# Designing a minibinder for an eL8/eL30/eS12/Gadd45 domain

The surface this binder covers is a patchwork of helices, strands and loops, with both charged and nonpolar side chains. It belongs to a ribosomal protein eL8/eL30/eS12/Gadd45 domain-containing protein from a Latescibacteria bacterium, possibly represented here by a single domain.

Target sequence: MGKVEEYLGLAAKAGKVAAGRTAVEKALWRGRGYLVLLTRECGRDVQRRFRGLAERFGVPVAPVDGDLGRAIGMPGKVVAVLTDPNLARQVLLNIDKDRLERAIPLATPD

Starting binder, 66 residues: MDEEEEELILNILILAALTRFEQNSGGGGSSESAFRAAFRLAFRIAKLMKRRRRREREREEEEESS

The predicted pose of the binder on its target:
């Protein structure tokens, strides 16, 4: 989670995060979304709506295990979208890496 | 098996395709265009893999069905 939170903080500082239901919807409709982020605690209606929108606009979705709102400096937000493709790639890479490490433990050089 | 694993596989495919598209464009192509193309390719591949796995399970028929 350290790398994911780090890149999310950088994205927020650079103005490359839209957070909250309305802001994410607007970003997707404008063609500016590259990665939709959902917390695991968001409700089923939020999950269903934003996964549907993401599919419609060809935007990947990834879960965030930690406190998304705190990571981006907007407490309480459970949905966000990254509006920069390079930052979206880095966040997605690290989310995938973390998920793979839980599913298939790799040798860990602590 | 579950939706979470399918999502992870799709996202891995997207990253792999993005790397290929950036290499094909000489490393300086449009990030926005490459990202969209990578998603479309990966999504198509994931759907084909899902259908293939379903057919493989059907062919692995339980002994009681053969």
């Amino acid at each position: 989670m350290g790398k994911v939170e780090e890149y999310l903080g950088l994205a927020a500082k650079a103005g490359k995060v839209a957070a909250g239901r309305t802001a994410v919807e607007k970003a997707l409709w404008r063609g500016r979304g590259y990665l939709v982020l959902l917390t695991r605690e968001c409700g089923r209606d939020v999950q269903r709506r934003f996964r549907g929108l993401a599919e419609r606009f060809g935007v990947p979705v990834a879960p965030v295990d930690g406190d998304l709102g705190r990571a981006i400096g907007m407490p309480g937000k459970v949905v966000a979208v990254l509006t920069d493709p390079n930052l979206a790639r880095q966040v997605l890479l690290n989310i995938d890496k973390d998920r793979l490490e839980r599913a298939i433990p790799l040798a860990t050089p602590d | 098996m579950d939706e979470e694993e399918e999502e992870l596989i799709l996202n891995i495919l997207i990253l792999a395709a993005l790397t290929r598209f950036e290499q094909n464009s000489g490393g300086g192509g449009s990030s926005e265009s490459a990202f969209r193309a990578a998603f479309r390719l990966a999504f198509r591949i994931a759907k084909l893999m899902k259908r293939r796995r379903r057919r493989e399970r059907e062919r692995e028929e339980e002994e009681e069905s053969s």

All structures here are computed, and every verdict on binding is a prediction, never a measurement.

Mutations are always in the helical binder, and target residues are marked as such. Each variant is compared with the parent sequence, the best design up to that point. The starting binder has no reliable pose on the target.

## Helix 1 and the start of helix 2

Q: E7I/N11L/S31F puts nonpolar side chains at two sites in helix 1 and one in helix 2, none with known contacts. Which way does predicted affinity move?

A: Downward. The variant also lacks a reliable pose, so no contacts explain the drop.

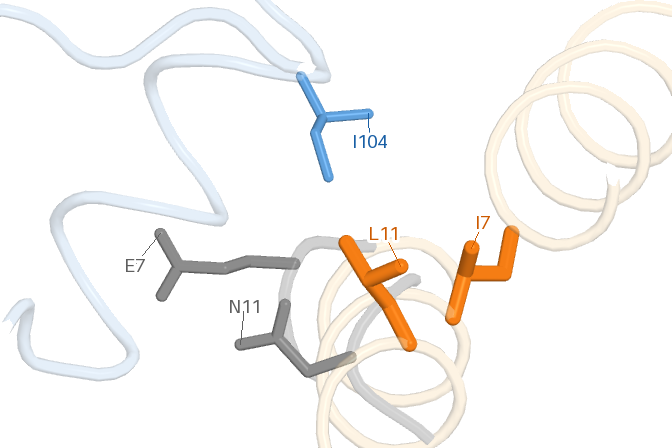
E7I and N11L near target I104, with the old binder laid onto the new pose, old side chains gray, new ones orange and target residues blue. These views use one predicted model apiece and draw its polar contacts as dashes; a bond that most other predictions lack is treated as absent in the text.

Q: Forgive a basic question, but what does N11Q, a longer amide at a site with no known partner, do to predicted affinity?

A: It reduces it. The binder's placement remains uncertain, and so does the cause.

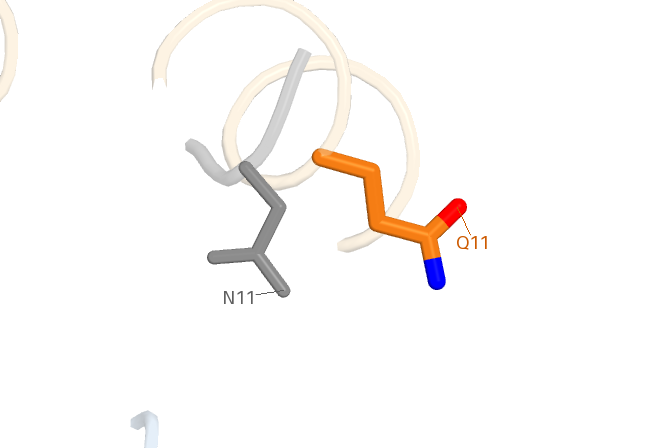
N11Q, with the old binder laid onto the new pose and no target residue close enough to draw.

Q: N11G/E32D removes a side chain from helix 1 and shortens an acid in helix 2, again without contacts to go on. Would swapping it for the parent improve our hit?

A: No, it is a predicted setback. There is still no trustworthy pose to interpret, and the starting sequence remains the parent.

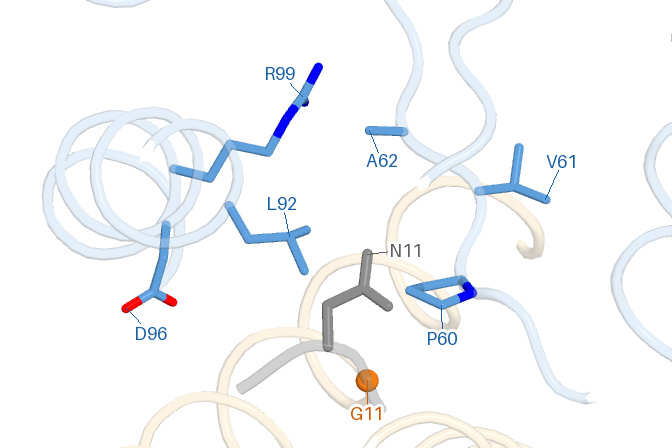
N11G among target P60, V61, L92 and D96.

## Polar positions along helix 1

Q: E3D/T19D shortens one acid and adds another, at helix 1 sites with no established partners. If built, would it be expected to beat the parent?

A: Most likely, yes. A credible pose appears, in which D19 forms a salt bridge with target R89 and D3 has no lasting contact. The new charge pair plausibly helps place the helix, though neither mutation is tested alone. Both are carried forward.

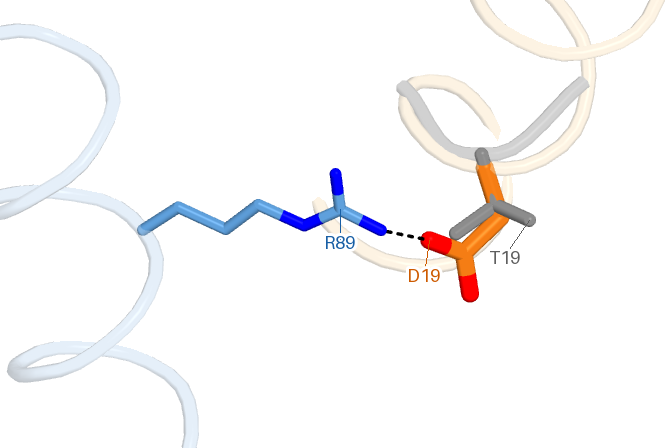
T19D beside target R89.

Q: E7 now forms salt bridges with target R51 and R99. Does E7Q sacrifice predicted binding strength?

A: Yes, heavily, and the pose becomes unreliable. Glutamine is about the same size but neutral, which suggests that these arginines need a negative charge here.

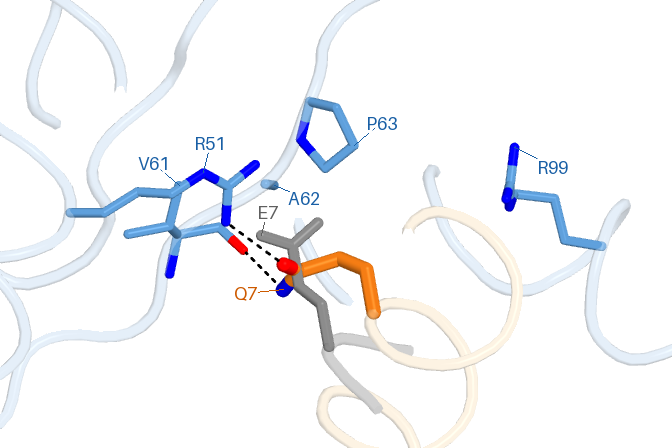
E7Q near target R51, V61, P63 and R99.

## Around the target's loops

Q: L18, in helix 1, rests against target R89. R36, in helix 2, hydrogen-bonds to the backbone of target G31 and G33 and lies against target Y34. Where does L18W/R36L send predicted affinity?

A: Down, and the binder no longer settles into a clear position. A leucine side chain cannot donate those hydrogen bonds, and tryptophan may be too bulky. Either could be responsible.

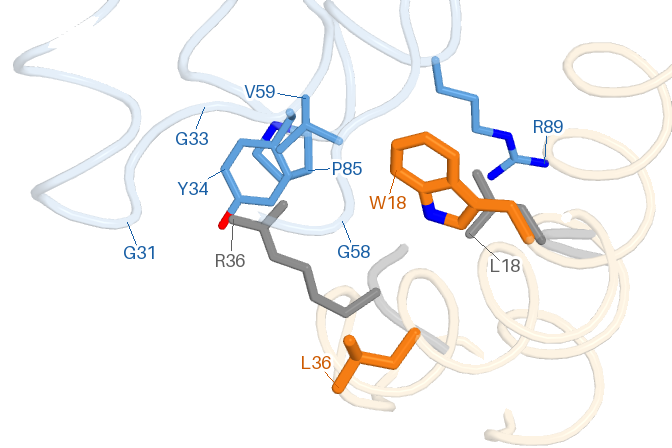
L18W and R36L with target G31, G33, Y34 and R89.

Q: F39, in helix 2, covers the target's G58, V59 and P60 loop. What does F39A do to predicted affinity?

A: It raises it. A39 only grazes target G58 and P60, but binder F43, a turn along the helix, now covers all three residues. Binder E32 loses a hydrogen bond to target Y34. Removing one ring apparently lets the other fit the loop better. F39A joins the parent.

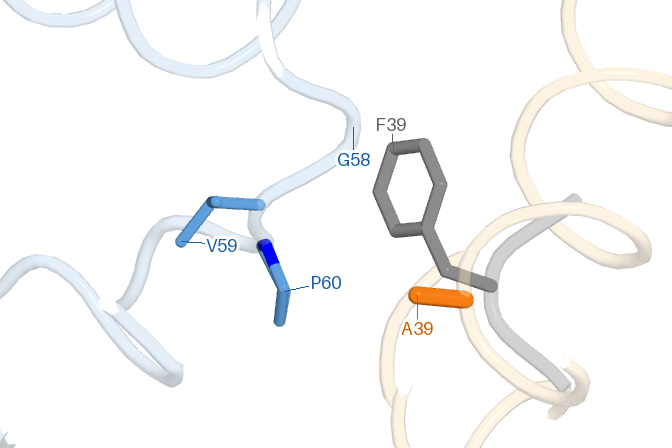
F39A against target G58, V59 and P60.

## Where helix 1 meets the target's D96 helix

Q: L8 lies against target D96 and R99, while L10 in helix 1 and S65 at the end of helix 2 have no regular partners. Would trading the parent for L8E/L10T/S65N improve our hit?

A: No, the prediction is a step back. E8 forms a salt bridge with target R99, but binder E7 loses its own, and E4 loses a backbone hydrogen bond to that arginine. L15 also leaves target D96. T10 and N65 stay clear of the target. The new acid may simply displace existing interactions, though the other mutations could contribute.

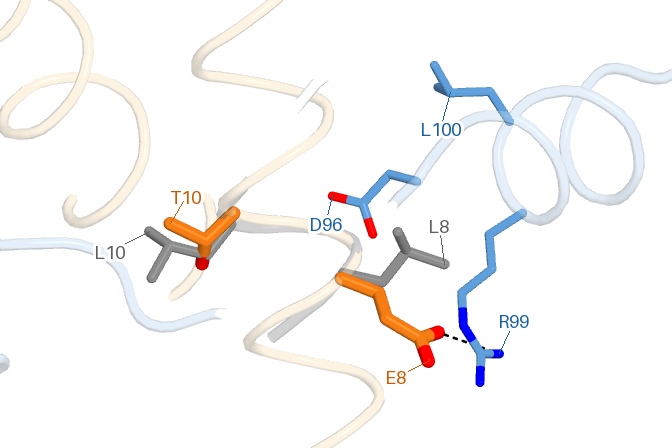
L8E and L10T with target D96, R99 and L100.

Q: I12 touches target L100, and L15 sits against target L92, L93 and D96. Assuming I12F/L15I were built, would it outbind the parent?

A: Probably not; it is predicted to fall short. I15 keeps the same partners, while F12 leaves target L100 and only brushes D96. Binder E4 loses a salt bridge with target R40, and L8 loses target D96. The ring may fit poorly, but L15I cannot be cleared.

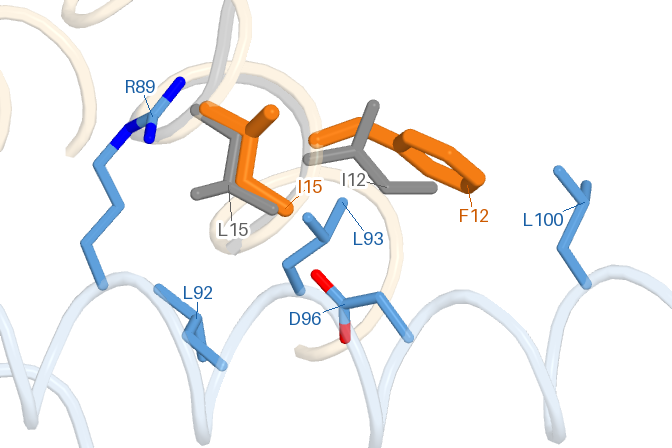
I12F and L15I facing target L92, L93, D96 and L100.

Q: Does L8E alone, replacing the leucine against target D96 and R99, sacrifice predicted strength?

A: Yes. E8 finds no stable partner, and binder E4 and E7 again lose their bonds to target R99. E7 gains contact with target V61, and F35 with target L92, but evidently these do not make up for the losses in this parent.

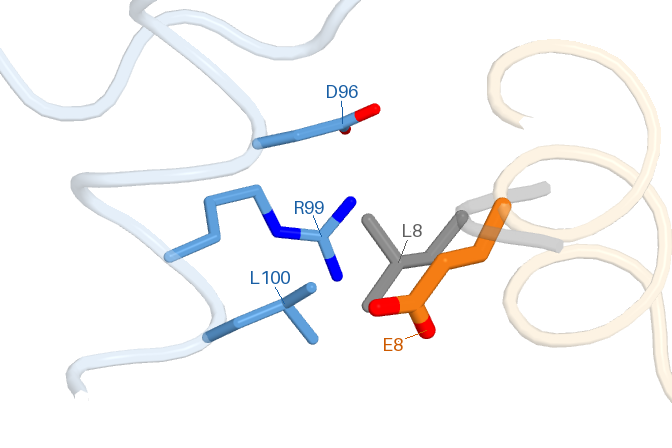
L8E near target D96, R99 and L100.

Q: I12Y/R36F puts rings in place of the isoleucine on target L100 and the arginine that meets target G31, G33 and Y34. Which direction does predicted affinity take?

A: Steeply downward, with no dependable pose left. Both variants that replace R36 lose the pose, hinting that its hydrogen bonds matter. Each carries another mutation, however, and here tyrosine may also fit badly at position 12.

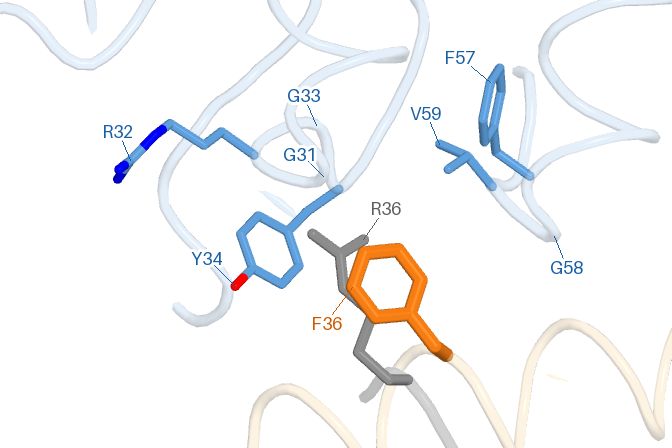
R36F near target G31, R32, G33 and Y34.

Q: N11 hydrogen-bonds to the backbone of target V61 and touches target L92, while L8 meets target D96 and R99. What does L8E/N11A do to predicted affinity?

A: It reduces it sharply, and the model can no longer place the binder with confidence. L8E alone is less damaging, so N11A appears to add to the harm, perhaps because this parent still relies on the asparagine's hydrogen bond.

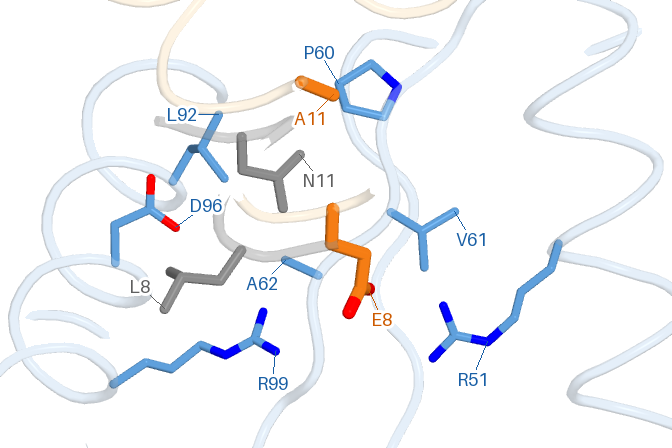
L8E and N11A with target V61, L92, D96 and R99, the variant laid onto the earlier design's pose.

Q: I12S puts a small polar residue where isoleucine meets target L100. Would this swap improve our hit?

A: No, it is a modeled setback. S12 makes only a glancing contact with target D96. Binder L8 loses that residue, while F35 gains target L92. Since the aromatic variants also fare worse, a medium-sized aliphatic side chain seems to suit position 12.

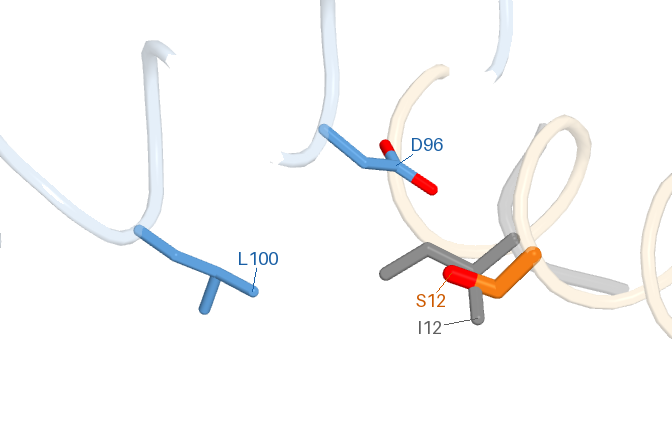
I12S near target D96 and L100.

## The N-terminal turns of helix 1

Q: E7 pairs with target R51 and R99, and L8 leans on target D96 and R99. Would E7D/L8E, if built, be expected to beat the parent?

A: Most likely it would. D7 keeps the salt bridge to target R51 and settles against target V61 and P63. E8 takes over target R99, despite sitting near the like charge of D96. Binder D3 now pairs with target R51, and F35 reaches target L92. Lost are the hydrogen bonds from E4 to target R99 and from N11 to target V61, along with L15's contact with target D96.

L8E alone hurts this same parent, so E7D makes the difference, possibly by letting the two acids serve separate arginines. E7D is never tested without L8E, and both are carried forward.

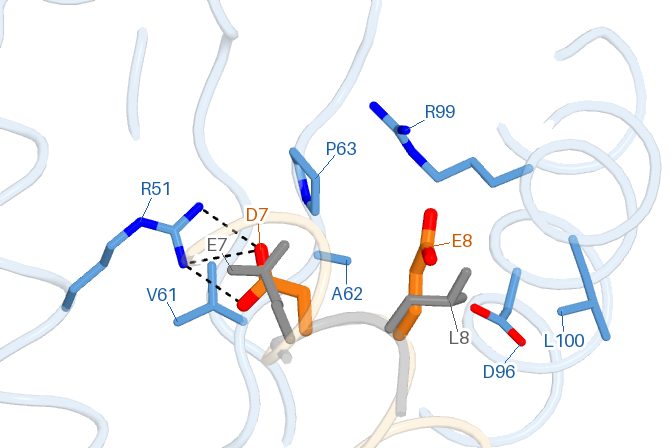
E7D and L8E with target R51, V61, P63, D96 and R99.

Q: D7 pairs with target R51 and touches target V61 and P63. Does D7A cost predicted binding strength?

A: It does. A7 only skims target R51 and V61, and binder D3 loses its salt bridge to that arginine too. As with E7Q, removing the charge is the likely cause.

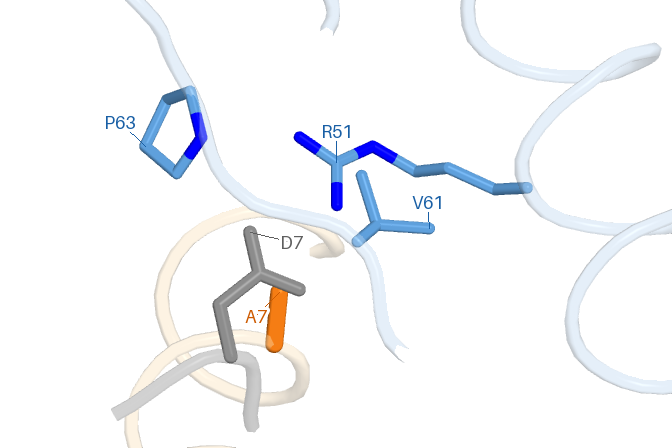
D7A beside target R51, V61 and P63.

## Along both helices

Q: N24, at the far end of helix 1, has no sustained target contact. Which way does N24L move predicted affinity?

A: Upward. L24 does not engage the target either, so contacts cannot explain the gain. Leucine favors helices more than asparagine does and may steady the binder's fold. N24L enters the parent.

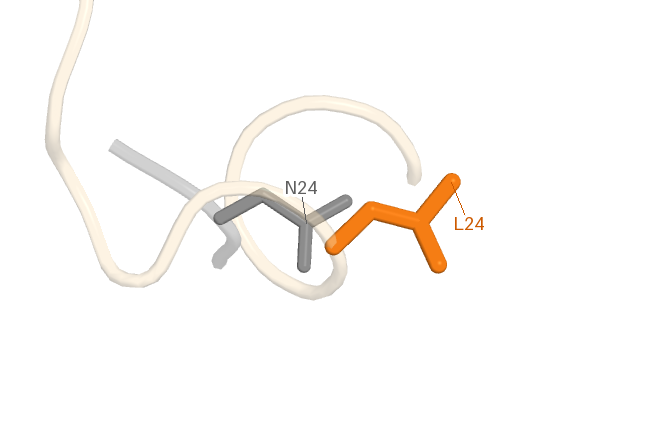
N24L, with no target residue close enough to draw.

Q: N11 now touches only target L92. In helix 2, S31 rests on target P85 and hydrogen-bonds to target N86, while A37 has no partner. What does N11G/S31A/A37L do to predicted affinity?

A: It raises it. G11 hardly reaches target L92, A31 keeps target P85 without the hydrogen bond, and L37 stays off the target. No new contact explains the gain, and no single mutation can be credited. N11 may be dispensable now that its hydrogen bond is already gone. All three are carried forward.

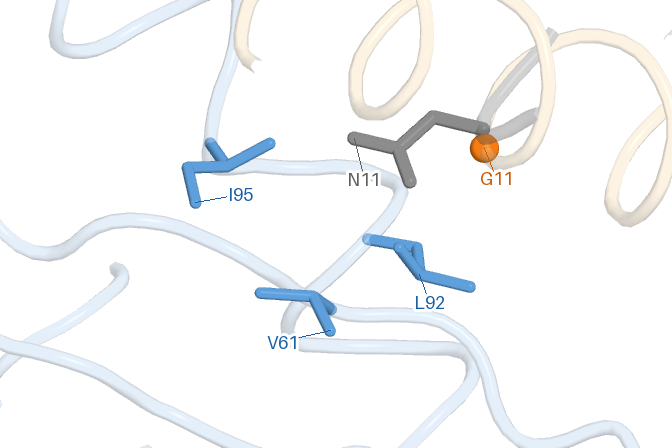
N11G near target V61, L92 and I95.

Q: I45, in helix 2, makes no consistent contact with the target. Would switching to I45A improve our hit?

A: No, it is predicted to be a lateral move. A45 is just as uninvolved, which fits a position outside the interface. The parent keeps I45.

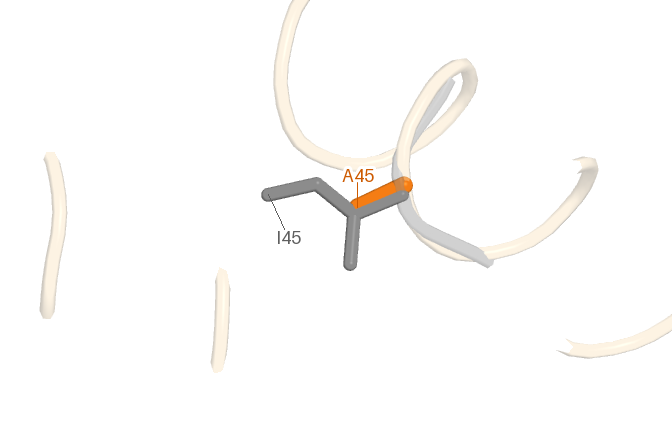
I45A, with no target residue near enough to show.

## The whole interface

The best design carries E3D/E7D/L8E/N11G/T19D/N24L/S31A/A37L/F39A. It has a confidently modeled interface and is predicted to bind far better than the start.

Final sequence: MDDEEEDEILGILILAALDRFEQLSGGGGSAESAFRLAARLAFRIAKLMKRRRRREREREEEEESS

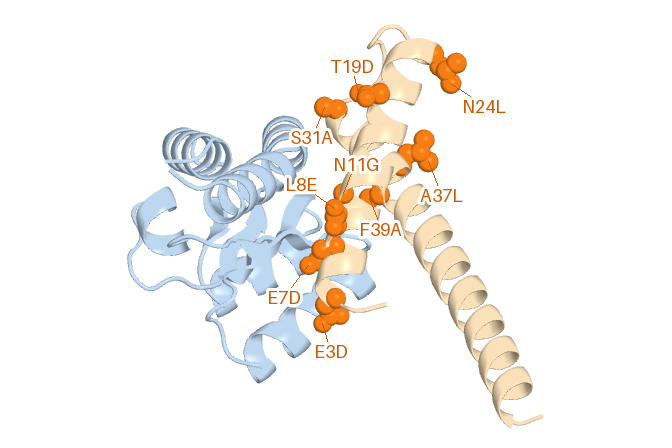
The final complex, with the target pale blue, the binder pale orange and side chains that differ from the start as orange spheres.

The predictions favor acids on helix 1 facing the target's arginines: D3 and D7 at R51, E4 at R40, and D19 and E22 at R89. The evidence is clearest for position 7. E8 is a qualified choice, since it succeeds only alongside D7 and ends up near target D96 without its salt bridge to R99.

The modeled center of the interface is nonpolar. Binder I14, L15 and F35 gather on target L92, and L18 lies along target R89. F35 also meets target Y34, P60, P85 and A88, while F43 covers the target's G58 to P60 loop, helped by a small residue at position 39. At the edge, binder A31 and E32 rest on target P85, and R36 supplies hydrogen bonds to the backbone of target G31 and G33.

The predictions argue against neutralizing position 7, restoring the ring at 39 or putting serine at 12. Less firmly, because those mutations come in combinations, they also disfavor aromatic residues at 12 or 18 and nonpolar replacements for R36.